# Substitutions in a nanobody against a Nocardioides recombinase

The starting design is a nanobody that sits against its target using all three CDRs and a broad patch of framework. The target is a resolvase/invertase-type recombinase catalytic domain-containing protein from Nocardioides, possibly just one domain of it.

Target: MSNPRPVLLGYIRADVLKSASRIRRVQAQLASFAHREVFSLGTVYVEEGIDSGVFHSLLDELAHDDSVWGVVVPDLRHLTVVEQLLLRTRGDAAGIPLLIADHARGRLT

Starting nanobody: QVQLQESGGGLVQAGGSLRLSCVASGRTVEDLMTVWFRQAPGKERKFVAAIRDEKILYAESVKGRFTISRDNAKNTVHLQMNSLKPEDTAVYYCHSVDVGFGGAYWGKGTQVTVSS

In silico complex, binder last:
């Protein structure tokens, strides 16, 4: 039995990280970031740099899984401008929250 | 610039109630995902409740006792806490994420102390 938290899906472009060991390390970093921000990390989608449809699969999970509340990426190099627009303009009333690990540290001043 | 202010904490006897408020400025709460969490001294942050649009989630330990809600006219998210127990004693924080990629924000916290 788990104590539920809102779930974030991860998204990583393999061509940005270039190695399997960096991908694993970044996945662990995303999990730690999500936990610190009081979320849990769900599926981490890894885009292999070919027209693989991986981003489309992420959008499908967002559309069909009510436990998913947002998306996390290591930084914006992992999303194209079109992908960023798709997340912001989905048909939900408020769009999809996007968190940027290690650099998304907005604080009250 | 987004700012969050919590209020409504205090000392209450077990079985009592408190209502916490998280007032946002710089963004409308409709454009925020808001999470309440709590932290007791020396312990990890614990998720309490979250609201985004029409979606609401509660931790099992508070389900049925706490209610999260949003008042768009006052740009405020509330946490109504009923049937309080000593184990609810903690600093309560609101944490919001801007859907417009404006970042994540934390309030400064409000102390809730439940005496037995």
């Amino acid at each position: 039995m788990s104590n539920p938290r809102p779930v974030l899906l991860g998204y990583i472009r393999a061509d940005v990280l270039k190695s399997a060991s960096r991908i694993r390390r970044v996945q662990a970093q995303l999990a730690s970031f999500a936990h610190r921000e009081v979320f849990s990390l769900g599926t981490v989608y890894v885009e292999e740099g070919i027209d693989s449809g991986v981003f489309h699969s992420l959008l499908d999970e967002l559309a069909h899984d009510d436990s998913v509340w947002g998306v996390v990426v290591p930084d914006l190099r992992h999303l194209t401008v079109v992908e960023q627009l798709l997340l912001r303009t989905r048909g939900d009333a408020a769009g999809i929250p996007l968190l940027i690990a290690d650099h998304a540290r907005g604080r009250l001043t | 610039q987004v700012q969050l202010q919590e209020s409504g904490g205090g000392l209450v006897q077990a079985g009592g109630s408190l209502r916490l408020s998280c007032v946002a400025s710089g963004r409308t709460v409709e454009d925020l995902m808001t999470v309440w969490f709590r932290q007791a001294p020396g312990k990890e942050r614990k998720f309490v409740a979250a609201i985004r649009d029409e979606k609401i989630l509660y931790a099992e330990s508070v389900k049925g006792r706490f209610t999260i809600s949003r008042d768009n006219a006052k740009n405020t998210v509330h946490l109504q806490m009923n049937s309080l127990k000593p184990e609810d004693t903690a600093v309560y924080y609101c944490h919001s994420v801007d859907v417009g990629f404006g970042g994540a924000y934390w309030g400064k916290g409000t102390q809730v102390t439940v005496s037995s």

Numbering runs sequentially along each chain, with no antibody scheme, and residues belong to the nanobody unless marked as the target's. All structures and outcomes here come from calculation, with no experimental measurement.

CDR2 covers target Trp69 and the target's Pro4–Pro6 loop, while Met33 of CDR1 lies among target Phe39, Trp69 and Pro97. The framework meets target His35–Val38, and CDR3 stretches from target Glu37 across to target Gln84 and Arg88. Each mutant is made from the best design so far, called the reference, and compared with it.

## Ile51→Leu

Ile51 in CDR2 only grazes target Trp69. Computed binding goes up with leucine, and this mutant becomes the reference. Leu51 is equally peripheral, but the backbone of Ala104 gains a hydrogen bond to target Arg107, so any benefit is probably indirect.

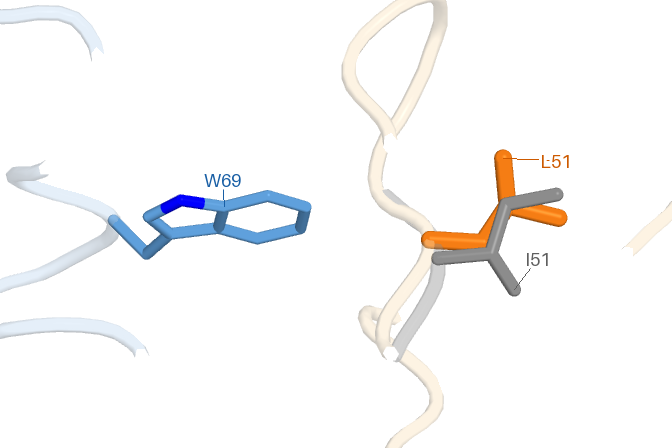
Ile51→Leu beside target Trp69, with the old side chain gray, the new one orange and target residues blue. Only one of the repeated predictions is pictured each time, with dashes for its possible hydrogen bonds; some don't hold up in repeat predictions, and the text doesn't count them.

## Leu57→Met

Leu57 in CDR2 rests on target Arg5, Pro6 and Trp69. Methionine is predicted to be harmless, and the reference stays. The flexible chain keeps those partners and reaches target Pro4, but Phe47 loses that same proline, which may cancel the gain.

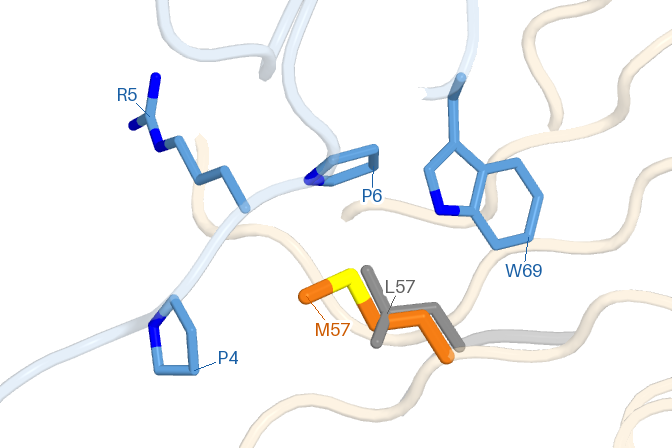
Leu57→Met with target Pro4, Arg5, Pro6 and Trp69.

## Met33→Ile

Met33 nestles against the rings of target Phe39, Trp69 and Pro97. The isoleucine mutant is far inferior by the score and is dropped. No reliable bound arrangement emerges, so contacts cannot explain the loss. This reference may depend on methionine's longer reach.

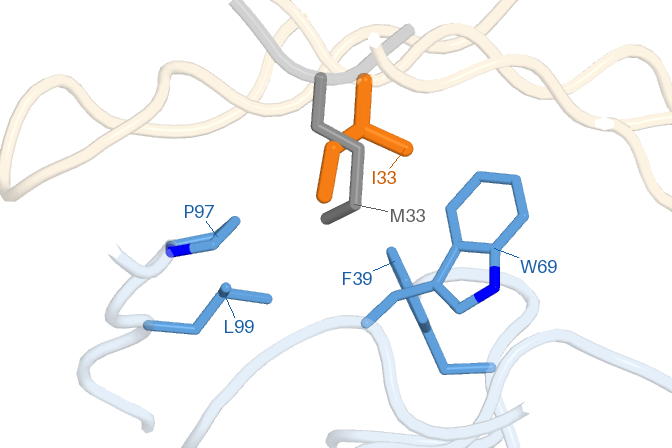
Met33→Ile with target Phe39, Trp69, Pro97 and Leu99.

## Ala104→Thr

Ala104 in CDR3 hydrogen-bonds through its backbone to target Arg107. Computed binding is essentially unchanged with threonine, so alanine stays. The hydrogen bond gives way to contact with target Leu99, and Val99 picks up target Gly95, apparently an even trade.

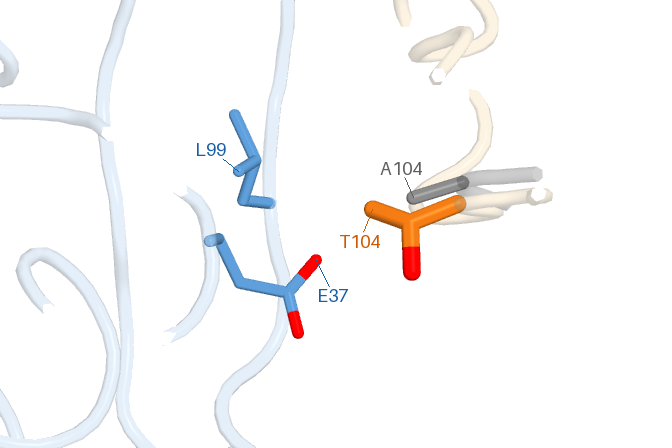
Ala104→Thr with target Glu37 and Leu99.

## Leu57→Ile

This substitution moves the branch point of Leu57, which touches target Arg5, Pro6 and Trp69. It is predicted to be very harmful and is not kept. The complex cannot be modelled with confidence. Since leucine and methionine both fit, branching next to the backbone may be the problem.

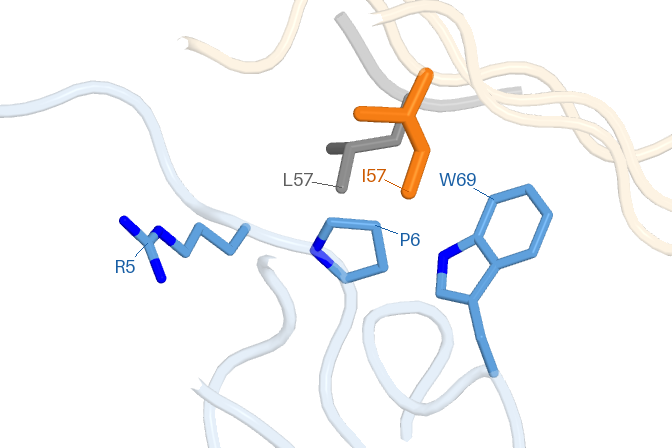
Leu57→Ile with target Arg5, Pro6 and Trp69.

## Tyr58→Trp

Tyr58 in CDR2 makes only glancing contact with target Pro4. Computed binding goes down sharply with tryptophan, and tyrosine is retained. There is no dependable pose to inspect, though the larger ring might disturb neighbouring residues that do face the target.

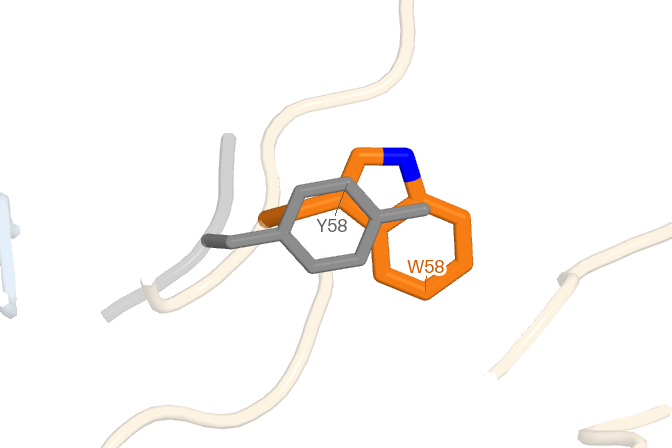
Tyr58→Trp, with no target residue near enough to draw.

## Glu30→Leu/Ile56→Leu/Phe101→Leu

Glu30 in CDR1 brushes target Ala94, and Ile56 in CDR2 brushes target Trp69. Phe101 in CDR3 lies against target Gln84, Arg88 and Leu98. The triple mutant is inferior by the score and is set aside.

Leu30 has no stable partner, Leu56 remains marginal, and Leu101 keeps only target Arg88. Gly100 gains a backbone hydrogen bond to target Ile96, while Ala104 loses its bond to target Arg107. Reduced packing at 101 is a plausible cause, but the three effects cannot be separated.

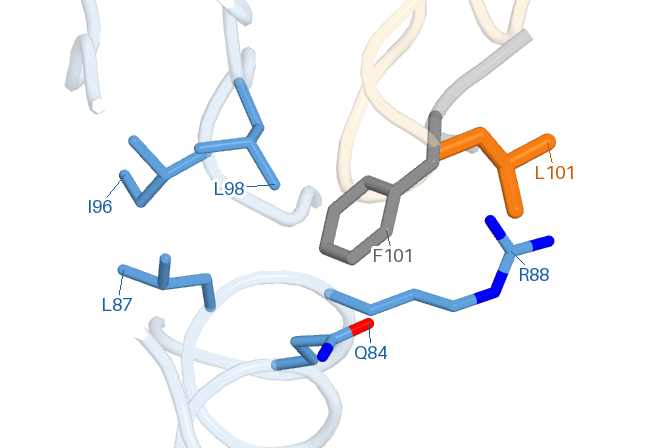
Phe101→Leu with target Gln84, Leu87, Arg88, Ile96 and Leu98.

## Asp53→Arg/Leu57→Met/Val99→Ile

Asp53 in CDR2 sits near another negative charge, target Asp92. Leu57 contacts target Arg5, Pro6 and Trp69, and Val99 in CDR3 contacts target Ala94 and Pro97. The combination is predicted to be helpful, and all three substitutions enter the reference.

Arg53 hydrogen-bonds to the backbone of target Asp92 and leans on target Gly95. Met57 adds target Pro4, and Ile99 shifts to target Gly95 and Ile96. Arg52 gains hydrogen bonds to the backbone of target Asp66, Val68 and Ala94, although some packing is lost elsewhere. Relief of charge repulsion is an attractive explanation, especially as Met57 alone was neutral, but Arg53 is not tested by itself.

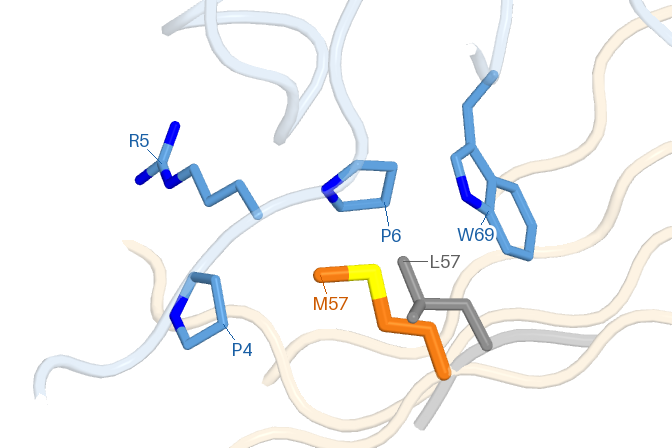
Leu57→Met in the triple mutant, with target Pro4, Arg5, Pro6 and Trp69.

## Phe101→Gln

In this reference, the ring of Phe101 rests on target Arg88. With glutamine, computed binding goes down steeply, and the mutant is discarded. Gln101 hardly reaches target Arg88 and Leu98, and Arg52 loses its bonds to target Asp66 and Val68. In this background, a flexible amide seems a poor replacement for the ring.

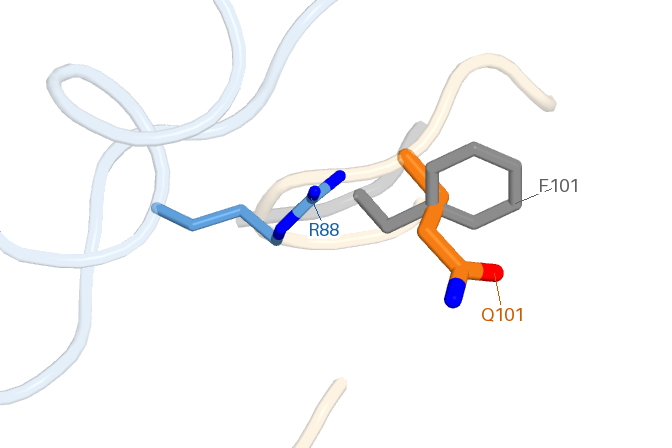
Phe101→Gln beside target Arg88.

## Phe101→Lys

Here lysine replaces the same ring on target Arg88. The substitution is predicted to be harmful, so Phe101 stays. Lys101 only skims that arginine, and Gly100 loses its backbone hydrogen bonds with target Ile96 and Leu98. The neighbouring positive charges may push the loop out of position.

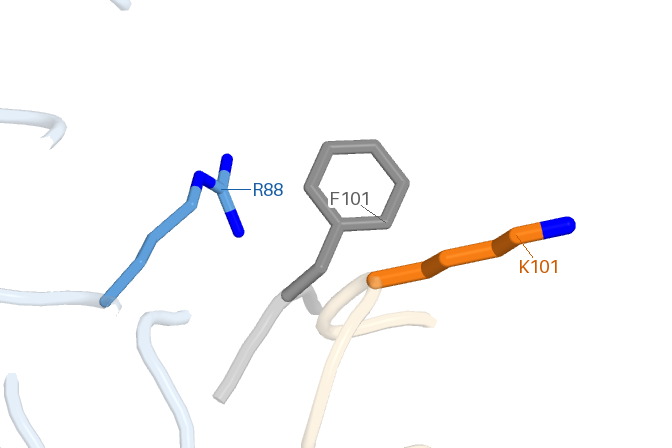
Phe101→Lys beside target Arg88.

## Ala104→Arg

Ala104 now makes only faint contact with target Glu37, Leu108 and Thr109. The arginine mutant is superior by the score and becomes the reference.

Arg104 forms a salt bridge with target Glu37 and also lies against target Phe33, Leu99 and Arg105. Arginine probably suits this site because its long stem can cover nonpolar surface while its tip pairs with the acid. Neither alanine nor threonine offers that combination.

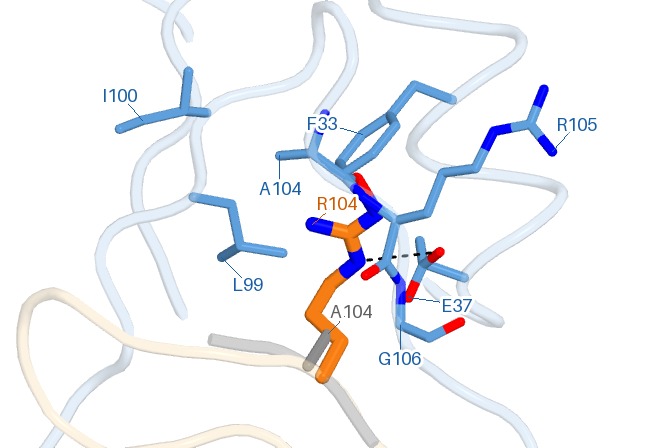
Ala104→Arg with target residues including Phe33, Glu37, Leu99 and Arg105.

## Met33→Ile in the Arg104 background

Met33 still touches target Phe39, Trp69 and Pro97. This time isoleucine is predicted to be harmless, though it is not adopted. Ile33 keeps target Trp69 and Pro97 but loses target Phe39, while Phe47, Ala50 and Met57 gain contacts. The substitutions acquired since the earlier attempt may let the interface absorb a shorter side chain.

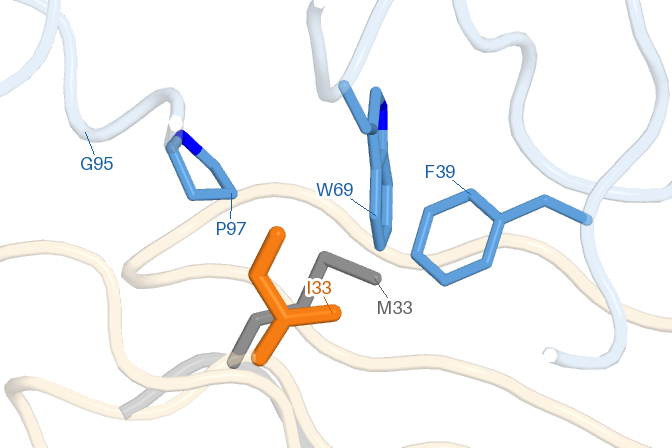
Met33→Ile with target Phe39, Trp69, Gly95 and Pro97.

## Thr28→Ser/Ile56→Thr/Arg104→Thr

Thr28 in CDR1 has no lasting target contact, Ile56 grazes target Trp69, and Arg104 pairs with target Glu37. Computed binding goes down, and the reference stands.

Ser28 and Thr56 stay peripheral. Thr104 touches target Glu37 but lacks the salt bridge and the wider packing. That loss is the likeliest cause, although the other two substitutions may contribute.

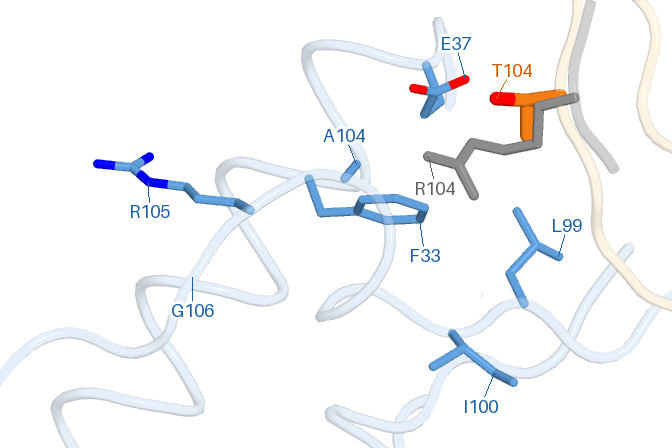
Arg104→Thr with target residues including Phe33, Glu37, Leu99 and Arg105.

## Arg52→Pro/Arg53→Val/Ile99→Leu

Between them, Arg52 and Arg53 hydrogen-bond to the backbone of target Asp66, Val68, Asp92 and Ala94, while Ile99 covers target Gly95 and Ile96. This mutant is far inferior by the score and is rejected.

It yields no trustworthy pose. Proline and valine side chains cannot donate hydrogen bonds, and proline may also distort CDR2, but no single substitution can be blamed.

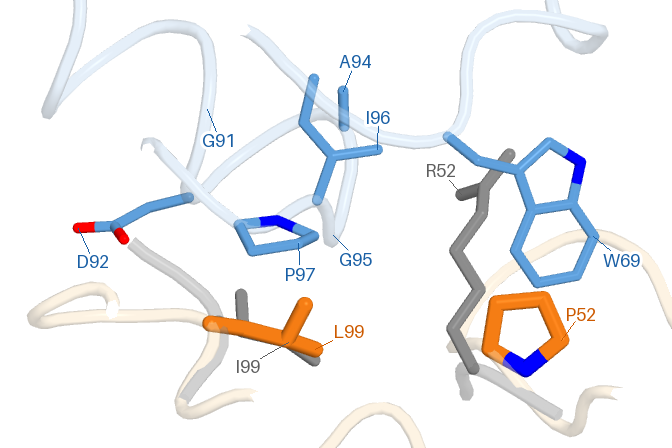
Ile99→Leu and Arg52→Pro laid onto the earlier design's pose, with target residues including Trp69, Asp92, Gly95 and Ile96.

## Met33→Pro/Arg53→Asp/Met57→Leu

Met33 spans target Phe39, Trp69 and Pro97, Arg53 bonds to target Asp92, and Met57 covers target Pro4–Pro6 and Trp69. Together the substitutions are predicted to be very harmful, and none is kept.

Pro33 retains only target Trp69, Leu57 retains only target Pro6, and Asp53 scarcely meets target Ala94 and Gly95. Val35 and Phe47 also lose target Val38. The damage may reflect this broad thinning of the interface.

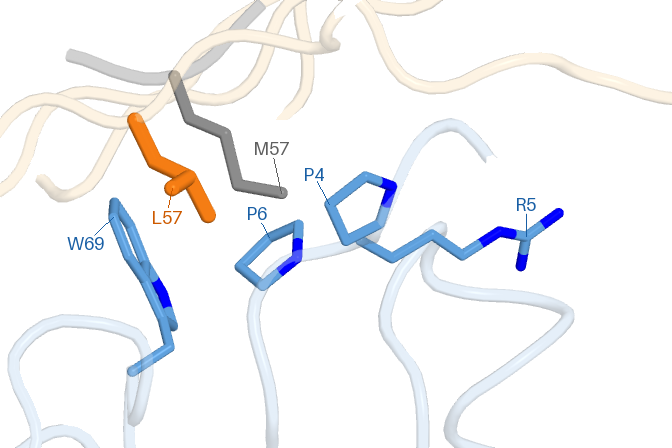
Met57→Leu with target Pro4, Arg5, Pro6 and Trp69.

## Phe101→Thr

Phe101 now contacts target Gln84, Arg88, Leu98 and Ile100. Computed binding holds about level with threonine, and the reference is unchanged.

Thr101 makes little contact, while the backbone of Gly100 gains a hydrogen bond to target Arg88 and loses one to target Ile96. The contacts do not fully explain this tolerance. Arg104, absent when glutamine and lysine were tried, may help hold CDR3 in place.

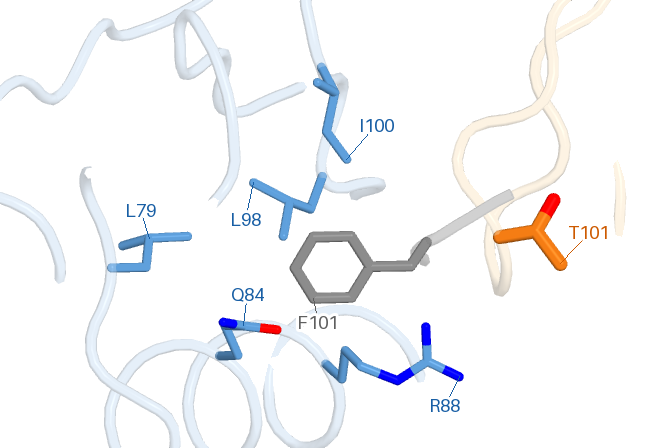
Phe101→Thr with target Leu79, Gln84, Arg88, Leu98 and Ile100.

## Ile51→Leu/Asp53→Arg/Leu57→Met/Val99→Ile/Ala104→Arg

The best design overall carries these five substitutions. It is far superior to the start by the score, and its interface is predicted with confidence.

Final nanobody: QVQLQESGGGLVQAGGSLRLSCVASGRTVEDLMTVWFRQAPGKERKFVAALRREKIMYAESVKGRFTISRDNAKNTVHLQMNSLKPEDTAVYYCHSVDIGFGGRYWGKGTQVTVSS

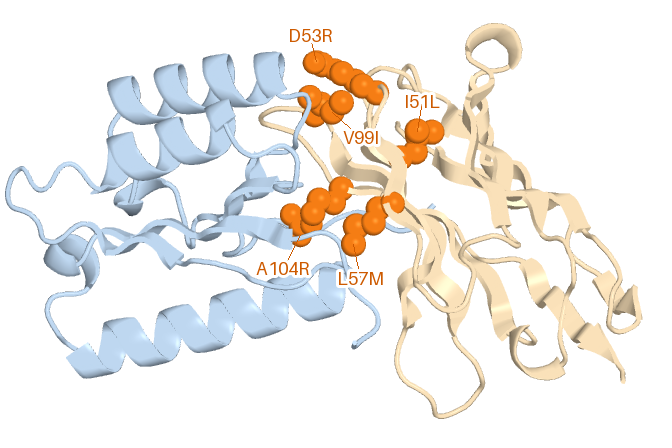
The final complex, with the target pale blue, the nanobody pale orange and the side chains that differ from the start as orange spheres.

## What the predictions favor

The predictions favor flexible hydrophobic side chains around target Trp69, with methionine at 33 and methionine or leucine at 57. Leucine is preferred at 51, despite making little contact. Phe37, Phe47 and Trp106 surround target Val38, although these positions were never varied. In CDR3, Ile99 covers target Gly95 and Ile96, Gly100 pairs with the target's backbone, and Phe101 lies against target Arg88.

Around this core, the models favor arginines: at 52 and 53 to hydrogen-bond to the target's backbone, and at 104 to pair with target Glu37. Of these, only Arg104 is supported by a single substitution.

The predictions argue against isoleucine at 57, tryptophan at 58, and glutamine or lysine at 101. Proline at 33 or 52 and aspartate at 53 are also suspect, on evidence from combined mutants. Isoleucine at 33 and threonine at 101 are tolerated in the final background, but neither improves predicted binding.